# Antibody Fv design against a Cytophagales DUF4296 protein

The target was a DUF4296 domain-containing protein from Cytophagales.

Target sequence: MKKLKLIIPIVIFLVSCGKNKLPEGILDEDKMVSVLIDIHIAEGLVSTLPINYDSSRTMYPMFENEVFRKHNVADSVFHRSLEYYLANPRIIDRIYARTIDSLNVIEKSGNTKETDDLPQ

Starting Fv, each chain numbered sequentially: VH: EVQLVESGGGLVQPGGSLKLSCAASGFTFSVSLINWVRQAPGKGLEWVARINIELYGYDTYYADSVKDRFTISRDDSKNTAYLQMNNLKTEDTAVYYCARELFPLLYAFDYWGQGTLVTVSS VL: QTVVTQEPSLTVSPGGTVTLTCGSSTGAVETGRNPNWVQQKPGQAPRGLIGSTSIKFSGTPARFSGSLLGGKAALTLSGVQPEDEAEYYCLLLQGSRYVFGGGTKLTVL

Computed backbone of the complex, before any changes:
């Protein structure tokens, strides 16, 4: 008699559905993290330049474009992907947490200190 | 679900002090920036203070109207941000909101609390 | 002192199209200013709609779009609904600080 209350749950959540179910033109989570790491490093590099803040704001698009070129990612694809992940707070939270964890490892290895000087 | 809950508002006399809290849940608090924004009765939004994450040294920034009187802080182990308000003035009367900021060069203020009222009146 | 300027009020009919603008006293609004749009309905807390000029936050209806237009940030509502009656704030980055515009009261009649 109570079969309807029991059916919904279970099994489907065990399937790893993240990467294989992405819409066309959406970067996967690993790629998002890789791009975000380089964006944060680029922000750190710009903040250490001997230029005023207004000039640094003009230079960020140039550095962002170089990051996108390095990763073979169109600007529009990255921003659409970010909008997609923002629709699910748990996924975007995981992406950003992974990004910060990687930046912490880079800092501790002594590779760069620029990420500590983010202007924002 | 992402939640921000402000508390600690109330009635205080000019020259007094209050400490506001912003309790967060449903996200990784330690990797998000936190902003305080206020709204005086019948007025628009005014940005008040911003605090960065541990990776960026917990750097803090303030509006000129509150600089040297207000102090923003955070305790990542308690998922809570704070606003210590000293030497309060009648123009500090407002609803105070905390807001999450993820990706500081790309986004601001995607999730907001419901606010806490601070009234500074003799 | 950076001033961020918005139309004080605008009126639109249900189903119509309206564009809100956001200008800066320091010059043209470019992507580096990271324009954001915030909605506040009467008696409610603010809610983020759009960041980074054009990126919709979670739960932002498809009828909202953000852009740059004529040296200003722009929020366009296409197919306006009665529930869109609200105050809309623009937010710009200036240095490490944020500056809100004065807000636009949108009336849907």
């Amino acid at each position: 008699m109570k079969k309807l209350k029991l059916i919904i749950p279970i099994v489907i959540f065990l399937v790893s559905c993240g990467k294989n179910k992405l819409p066309e033109g959406i970067l996967d989570e690993d790629k998002m993290v890789s791009v975000l790491i380089d964006i944060h490093i680029a922000e750190g590099l710009v903040s250490t330049l001997p230029i005023n803040y207004d000039s640094s704001r003009t230079m960020y698009p140039m550095f962002e474009n170089e990051v996108f070129r390095k990763h073979n990612v169109a600007d529009s694809v990255f921003h659409r992907s970010l909008e997609y992940y923002l629709a699910n707070p748990r996924i975007i939270d995981r992406i950003y947490a992974r990004t910060i964890d990687s930046l912490n490892v880079i800092e501790k290895s002594g590779n760069t200190k620029e990420t500590d000087d983010l202007p924002q | 679900e992402v939640q921000l809950v402000e508390s600690g508002g109330g009635l205080v006399q000019p020259g007094g002090s209050l400490k506001l809290s912003c309790a967060a849940s449903g996200f990784t608090f330690s990797v998000s920036l936190i902003n305080w924004v206020r709204q005086a009765p019948g007025k628009g939004l005014e940005w008040v203070a911003r605090i960065n994450i541990e990776l960026y040294g917990y750097d803090t920034y303030y509006a000129d109207s509150v600089k040297d009187r207000f102090t923003i802080s955070r305790d990542d182990s308690k998922n809570t941000a704070y606003l210590q308000m000293n030497n309060l003035k009648t123009e500090d009367t407002a609803v105070y909101y905390c807001a999450r900021e993820l990706f500081p060069l790309l986004y601001a203020f995607d999730y907001w609390g419901q606010g806490t009222l601070v009234t500074v009146s003799s | 002192q950076t001033v961020v300027t918005q139309e004080p009020s605008l009126t639109v009919s249900p189903g119509g199209t309206v564009t809100l603008t956001c200008g800066s006293s320091t010059g043209a609004v470019e992507t580096g200013r990271n324009p954001n749009w915030v909605q506040q309905k009467p008696g409610q807390a603010p809610r983020g709609l759009i960041g980074s000029t054009s990126i919709k936050f979670s739960g932002t209806p498809a009828r909202f779009s953000g852009s740059l237009l004529g040296g200003k940030a722009a929020l366009t509502l296409s197919g306006v609904q009665p529930e869109d009656e609200a105050e809309y704030y623009c937010l710009l980055l200036q240095g490490s600080r944020y500056v809100f515009g004065g807000g636009t009261k949108l009336t849907v009649l």

All structures and binding effects were computed rather than measured.

## Round 1: VH L55F and L105A

VH L55 rested against target L103, and VH L105 grazed target Y60. Together the swaps were predicted to help binding, and the variant became the baseline. VH F55 reached target L103, N104 and E107, while VH A105 met target F78. Broader helix coverage by the ring or less crowding in CDR-H3 could explain the gain.

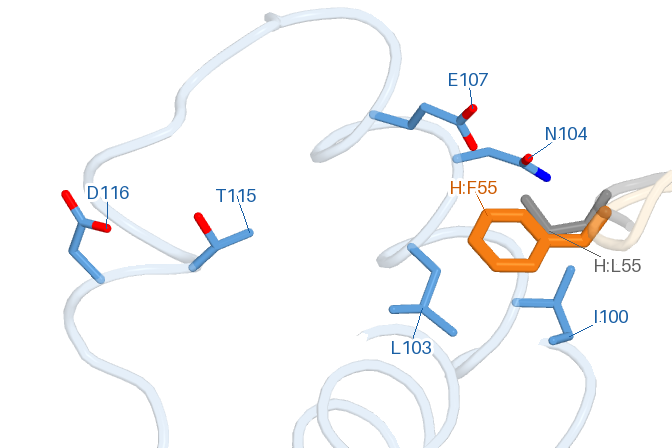
VH L55F near target L103, N104 and E107, with the old side chain gray, the new one orange and target residues blue. Each close-up shows one of several predicted models, with close polar atoms joined by dashes; the description keeps to bonds found in a majority of the models.

## Round 2: VH P104K

VH P104 sat against target I39 and H40. The modeled complex suggested looser binding, so proline stayed. The variant could not be placed reliably, leaving its contacts unknown. A flexible, charged lysine may have disturbed a loop shape that proline supported.

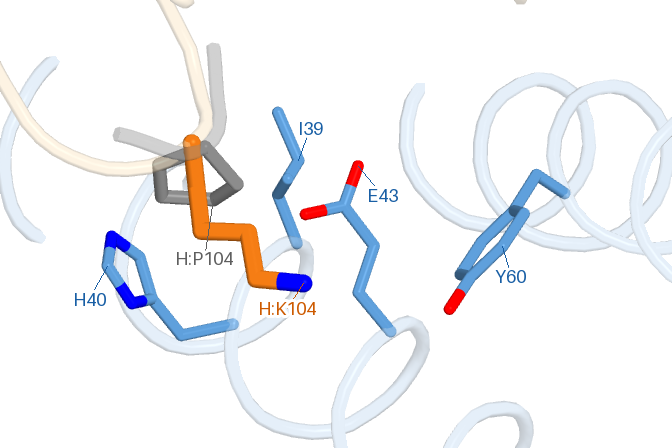
VH P104K with target I39, H40, E43 and Y60.

## Round 3: VH A108I and VL K56R

VH A108 had no consistent target contact, and VL K56 made a backbone hydrogen bond to target E83. In simulations, the variant was predicted to bind far more favorably than the baseline, which it replaced. VL R56 added a salt bridge to target E83, VH I108 brushed target L82, and VH F103 and P104 gained packing on target Y96. Charge pairing or a better-seated CDR-H3 may have contributed, but neither swap was tested alone.

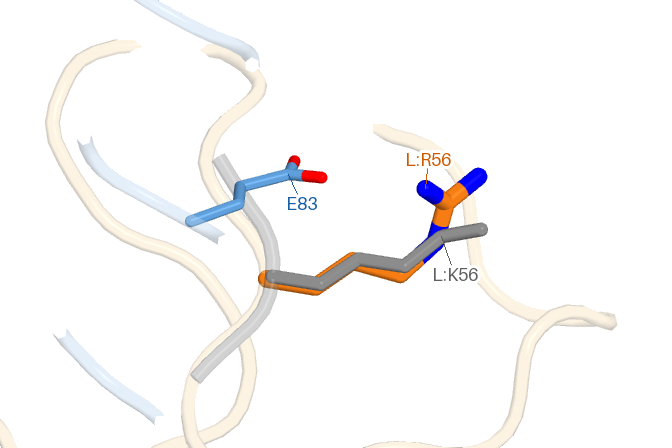
VL K56R beside target E83.

## Round 4: VH F55Y and VL R56H

VH F55 lay against target I100, L103 and N104, while VL R56 paired with target E83. With both swaps, affinity was expected to hold about steady, and neither was kept. VH Y55 hydrogen-bonded to target E107, whereas VL H56 retained the backbone bond without the salt bridge. Perhaps these changes offset each other, or neither mattered much.

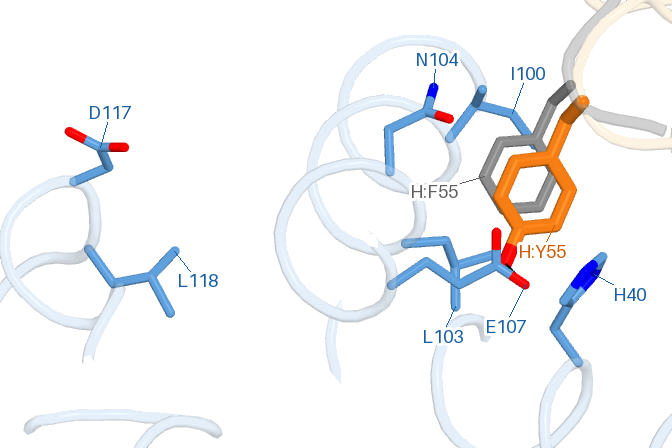
VH F55Y near target I100, L103, N104 and E107.

## Round 5: VH V31I and VL E30T

VH V31 contacted target Y96, and VL E30 skimmed target T58. The pair helped computed binding and was carried forward. VH I31 spanned target Y96, A97 and I100, suggesting that its extra carbon filled out a hydrophobic patch. VL T30 only grazed target R57 and T58, though removing a charge may also have mattered.

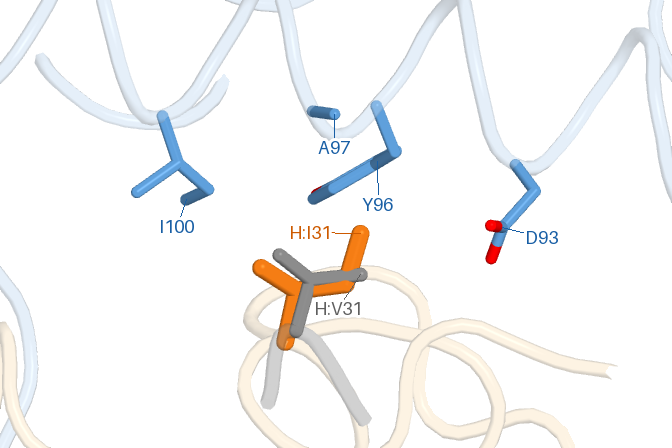
VH V31I with target Y96, A97 and I100.

## Round 6: VH F103L and A105E

VH F103 leaned on target I92 and Y96, and VH A105 on target H40 and E43. Modeling suggested much looser binding, so the baseline stood. No dependable binding geometry emerged. Losing the aromatic ring or forcing a carboxylate beside target E43 could each have been costly.

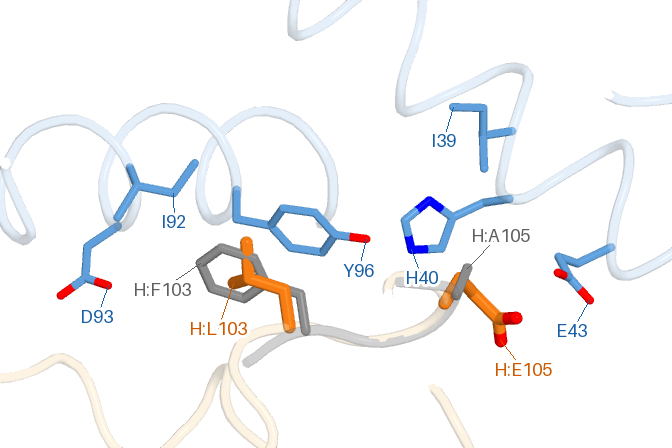
VH F103L and A105E among target H40, E43, I92 and Y96.

## Round 7: VL T31S, R33H, L93N and Y98R

VL T31 brushed target P61 and VL L93 lay against target R57; VL R33 and Y98 lacked lasting contacts. The variant was predicted to bind more favorably, and all four swaps entered the baseline. VL S31 hydrogen-bonded to target E64 and VL N93 to target Y53, while VL H33 settled against target R57. VL R98 remained unengaged. Better polar pairing, with less positive charge near target R57, was a plausible explanation.

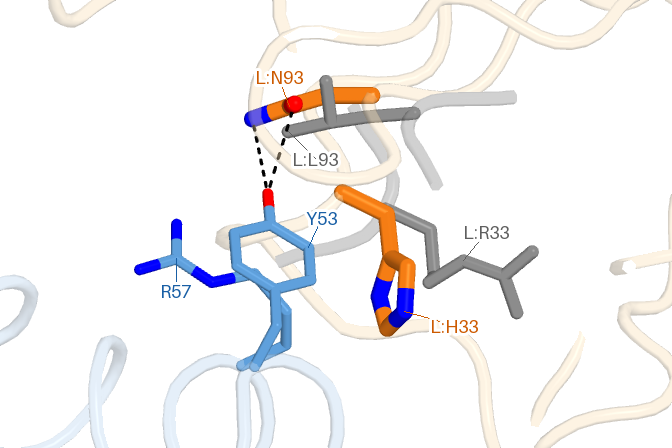
VL L93N and R33H with target Y53 and R57.

## Round 8: VL N34A and Q94L

VL N34 had no stable contact, and VL Q94 lightly touched target Y53 and D54. Predicted affinity stayed about level, so both swaps were dropped. The replacements engaged the target just as little, which probably explained the tie, although VL N93 lost a hydrogen bond to target Y53.

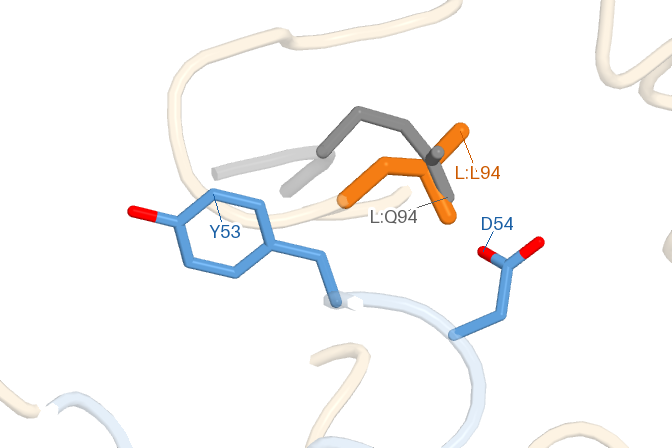
VL Q94L beside target Y53 and D54.

## Round 9: VH Y107S

VH Y107 made only glancing contact with target E43. This swap alone helped modeled binding and was adopted. VH S107 made no persistent contact, but neighboring VH I108 gained packing against target L86. The benefit was probably indirect, with the smaller residue letting the loop settle.

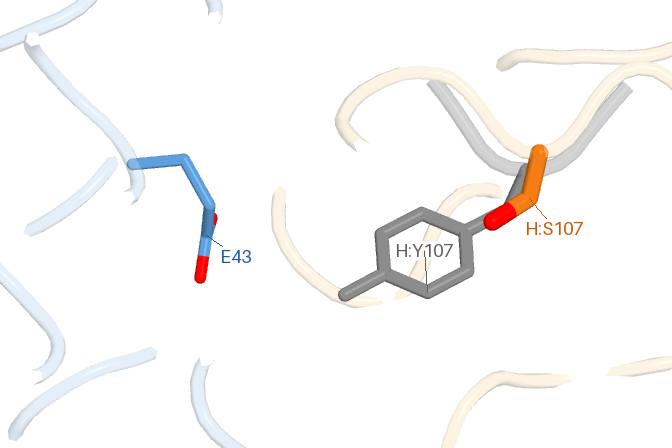
VH Y107S near target E43.

## Round 10: VH F103P and VL Q94Y

VH F103 nestled among target L36, H40, I92 and Y96, with a backbone hydrogen bond to the last. VL Q94 contacted target Y53 and hydrogen-bonded to target Q120. The modeled complex indicated looser binding, and the baseline was retained. VH P103 touched only target Y96 and I100, without the backbone bond, and VL Y94 lost target Q120. Proline lacks both an aromatic ring and a backbone NH, which may account for part of the decline.

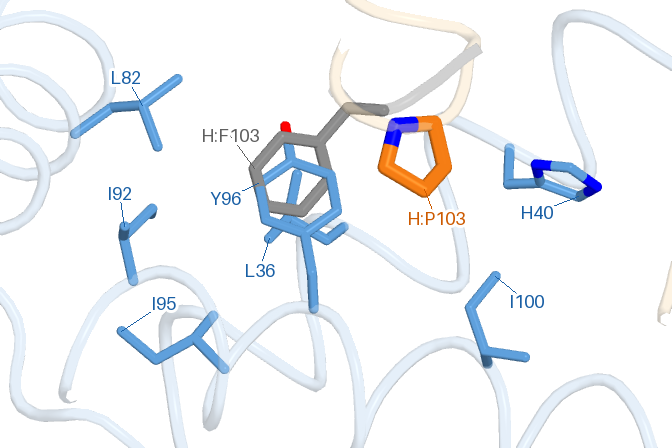
VH F103P among target L36, H40, I92, Y96 and I100.

## Round 11: VH I31W and VL R56D

VH I31 covered target Y96, A97 and I100, and VL R56 formed its salt bridge with target E83. In simulations, the variant was predicted to bind less favorably than the baseline, and it was set aside. VH W31 lost target I100, while VL D56 put a negative charge close to target E83. Poorer fit and repulsion were both plausible causes.

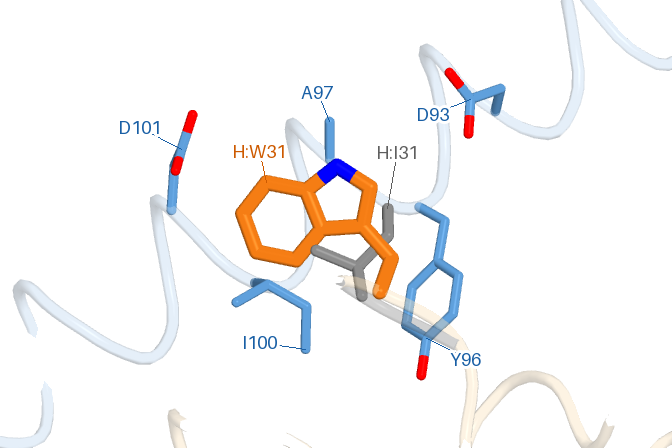
VH I31W with target Y96, A97 and I100.

## Round 12: VL I55V and S58M

VL I55 rested on target H79, L82 and E83, and VL S58 on target A87. Affinity was expected to remain similar, leaving the baseline unchanged. VL V55 kept the same partners, so the shorter branch apparently sufficed. VL M58 additionally reached target P89, while VL S54 lost its hydrogen bond to target H79.

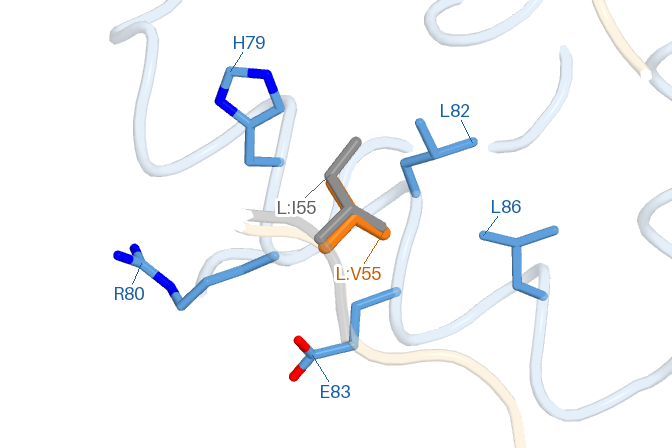
VL I55V beside target H79, L82 and E83.

## Round 13: VH L33F, N52S and L106I with VL S58R

VH L33 grazed target Y96, VH N52 had no regular partner, and VH L106 skimmed target L36, I39, F78 and L82. VL S58 contacted target A87. The set neither clearly helped nor hurt predicted binding and was not kept. The new VH residues made slight contact at most, and VL R58 added target P89. As with methionine, that extra reach seemed to offer little.

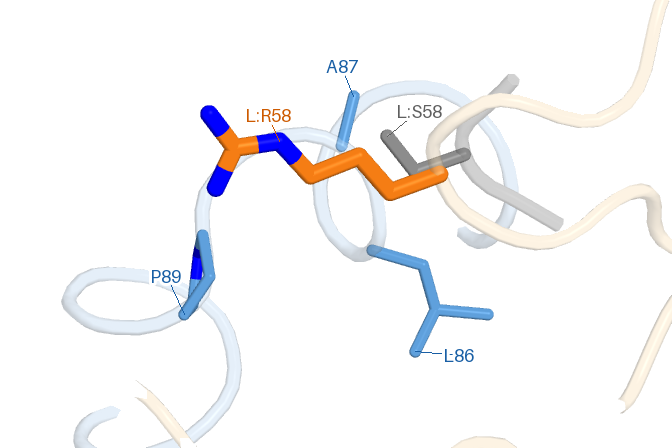
VL S58R near target L86, A87 and P89.

## Round 14: VH S32I and A105H

VH S32 brushed target Y96. VH A105 fitted against target I39, H40 and E43, making a backbone hydrogen bond to that histidine. Modeling pointed to looser binding, so both swaps were discarded. VH I32 packed against target Y96, but VH H105 lost target I39 and the backbone bond, and VH F103 and P104 lost their packing on target H40. Added bulk may have displaced CDR-H3.

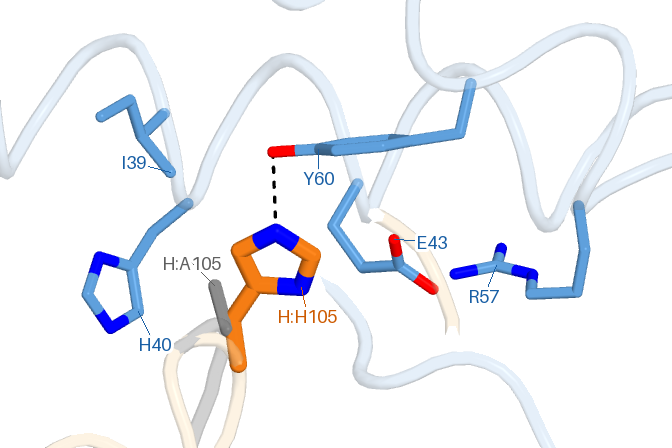
VH A105H with target I39, H40 and E43.

## Round 15: VH I108L and VL S96Q

VH I108 lay against target L86, while VL S96 had no sustained contact. The variant's computed binding was about as favorable as that of the baseline, which stayed. VH L108 preserved the contact and VL Q96 gained none, suggesting that either aliphatic isomer suited target L86.

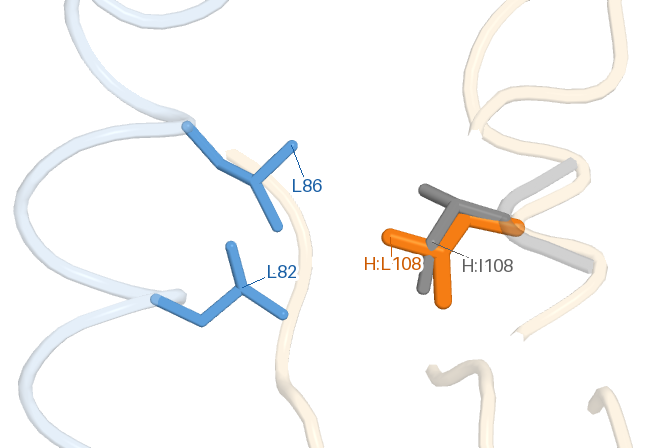
VH I108L beside target L82 and L86.

## The resulting design

The best design came from round 9, with predicted binding far better than the starting Fv's. It carried VH V31I, L55F, L105A, Y107S and A108I, plus VL E30T, T31S, R33H, K56R, L93N and Y98R.

Final sequence: VH: EVQLVESGGGLVQPGGSLKLSCAASGFTFSISLINWVRQAPGKGLEWVARINIEFYGYDTYYADSVKDRFTISRDDSKNTAYLQMNNLKTEDTAVYYCARELFPALSIFDYWGQGTLVTVSS VL: QTVVTQEPSLTVSPGGTVTLTCGSSTGAVTSGHNPNWVQQKPGQAPRGLIGSTSIRFSGTPARFSGSLLGGKAALTLSGVQPEDEAEYYCLLNQGSRRVFGGGTKLTVL

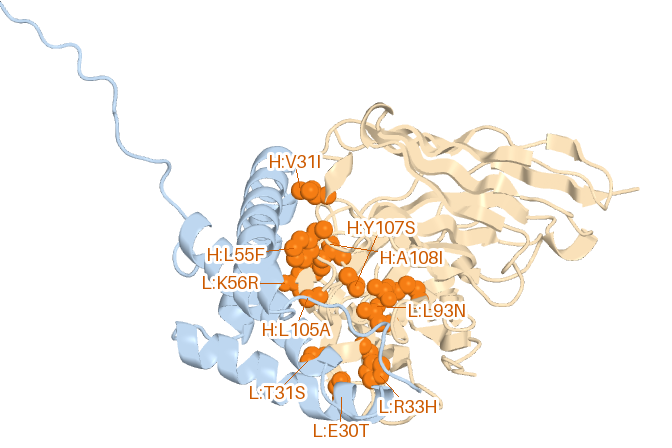
The final complex, with the target pale blue, the binder pale orange and side chains changed from the start as orange spheres.

## What this target wants from a binder

Most swaps came in groups, so individual preferences remain largely inferred. The predictions favored hydrophobic coverage of the target helix from I92 to E107, supplied by isoleucine at VH 31 and aromatic rings at VH 55 and 103. Near target I39, H40 and E43, they favored proline at VH 104 and small residues at VH 105 and 107. Isoleucine or leucine at VH 108 suited target L86.

On the light chain, they favored an aliphatic VL 55 against target H79 and L82, and arginine, or possibly histidine, at VL 56 beside target E83. Polar VL T30, S31, H33 and N93 suited the surface around target Y53, R57 and E64.

The predictions disfavored variants that replaced VH F103 or P104, enlarged VH A105, or combined tryptophan at VH 31 with an acidic VL 56.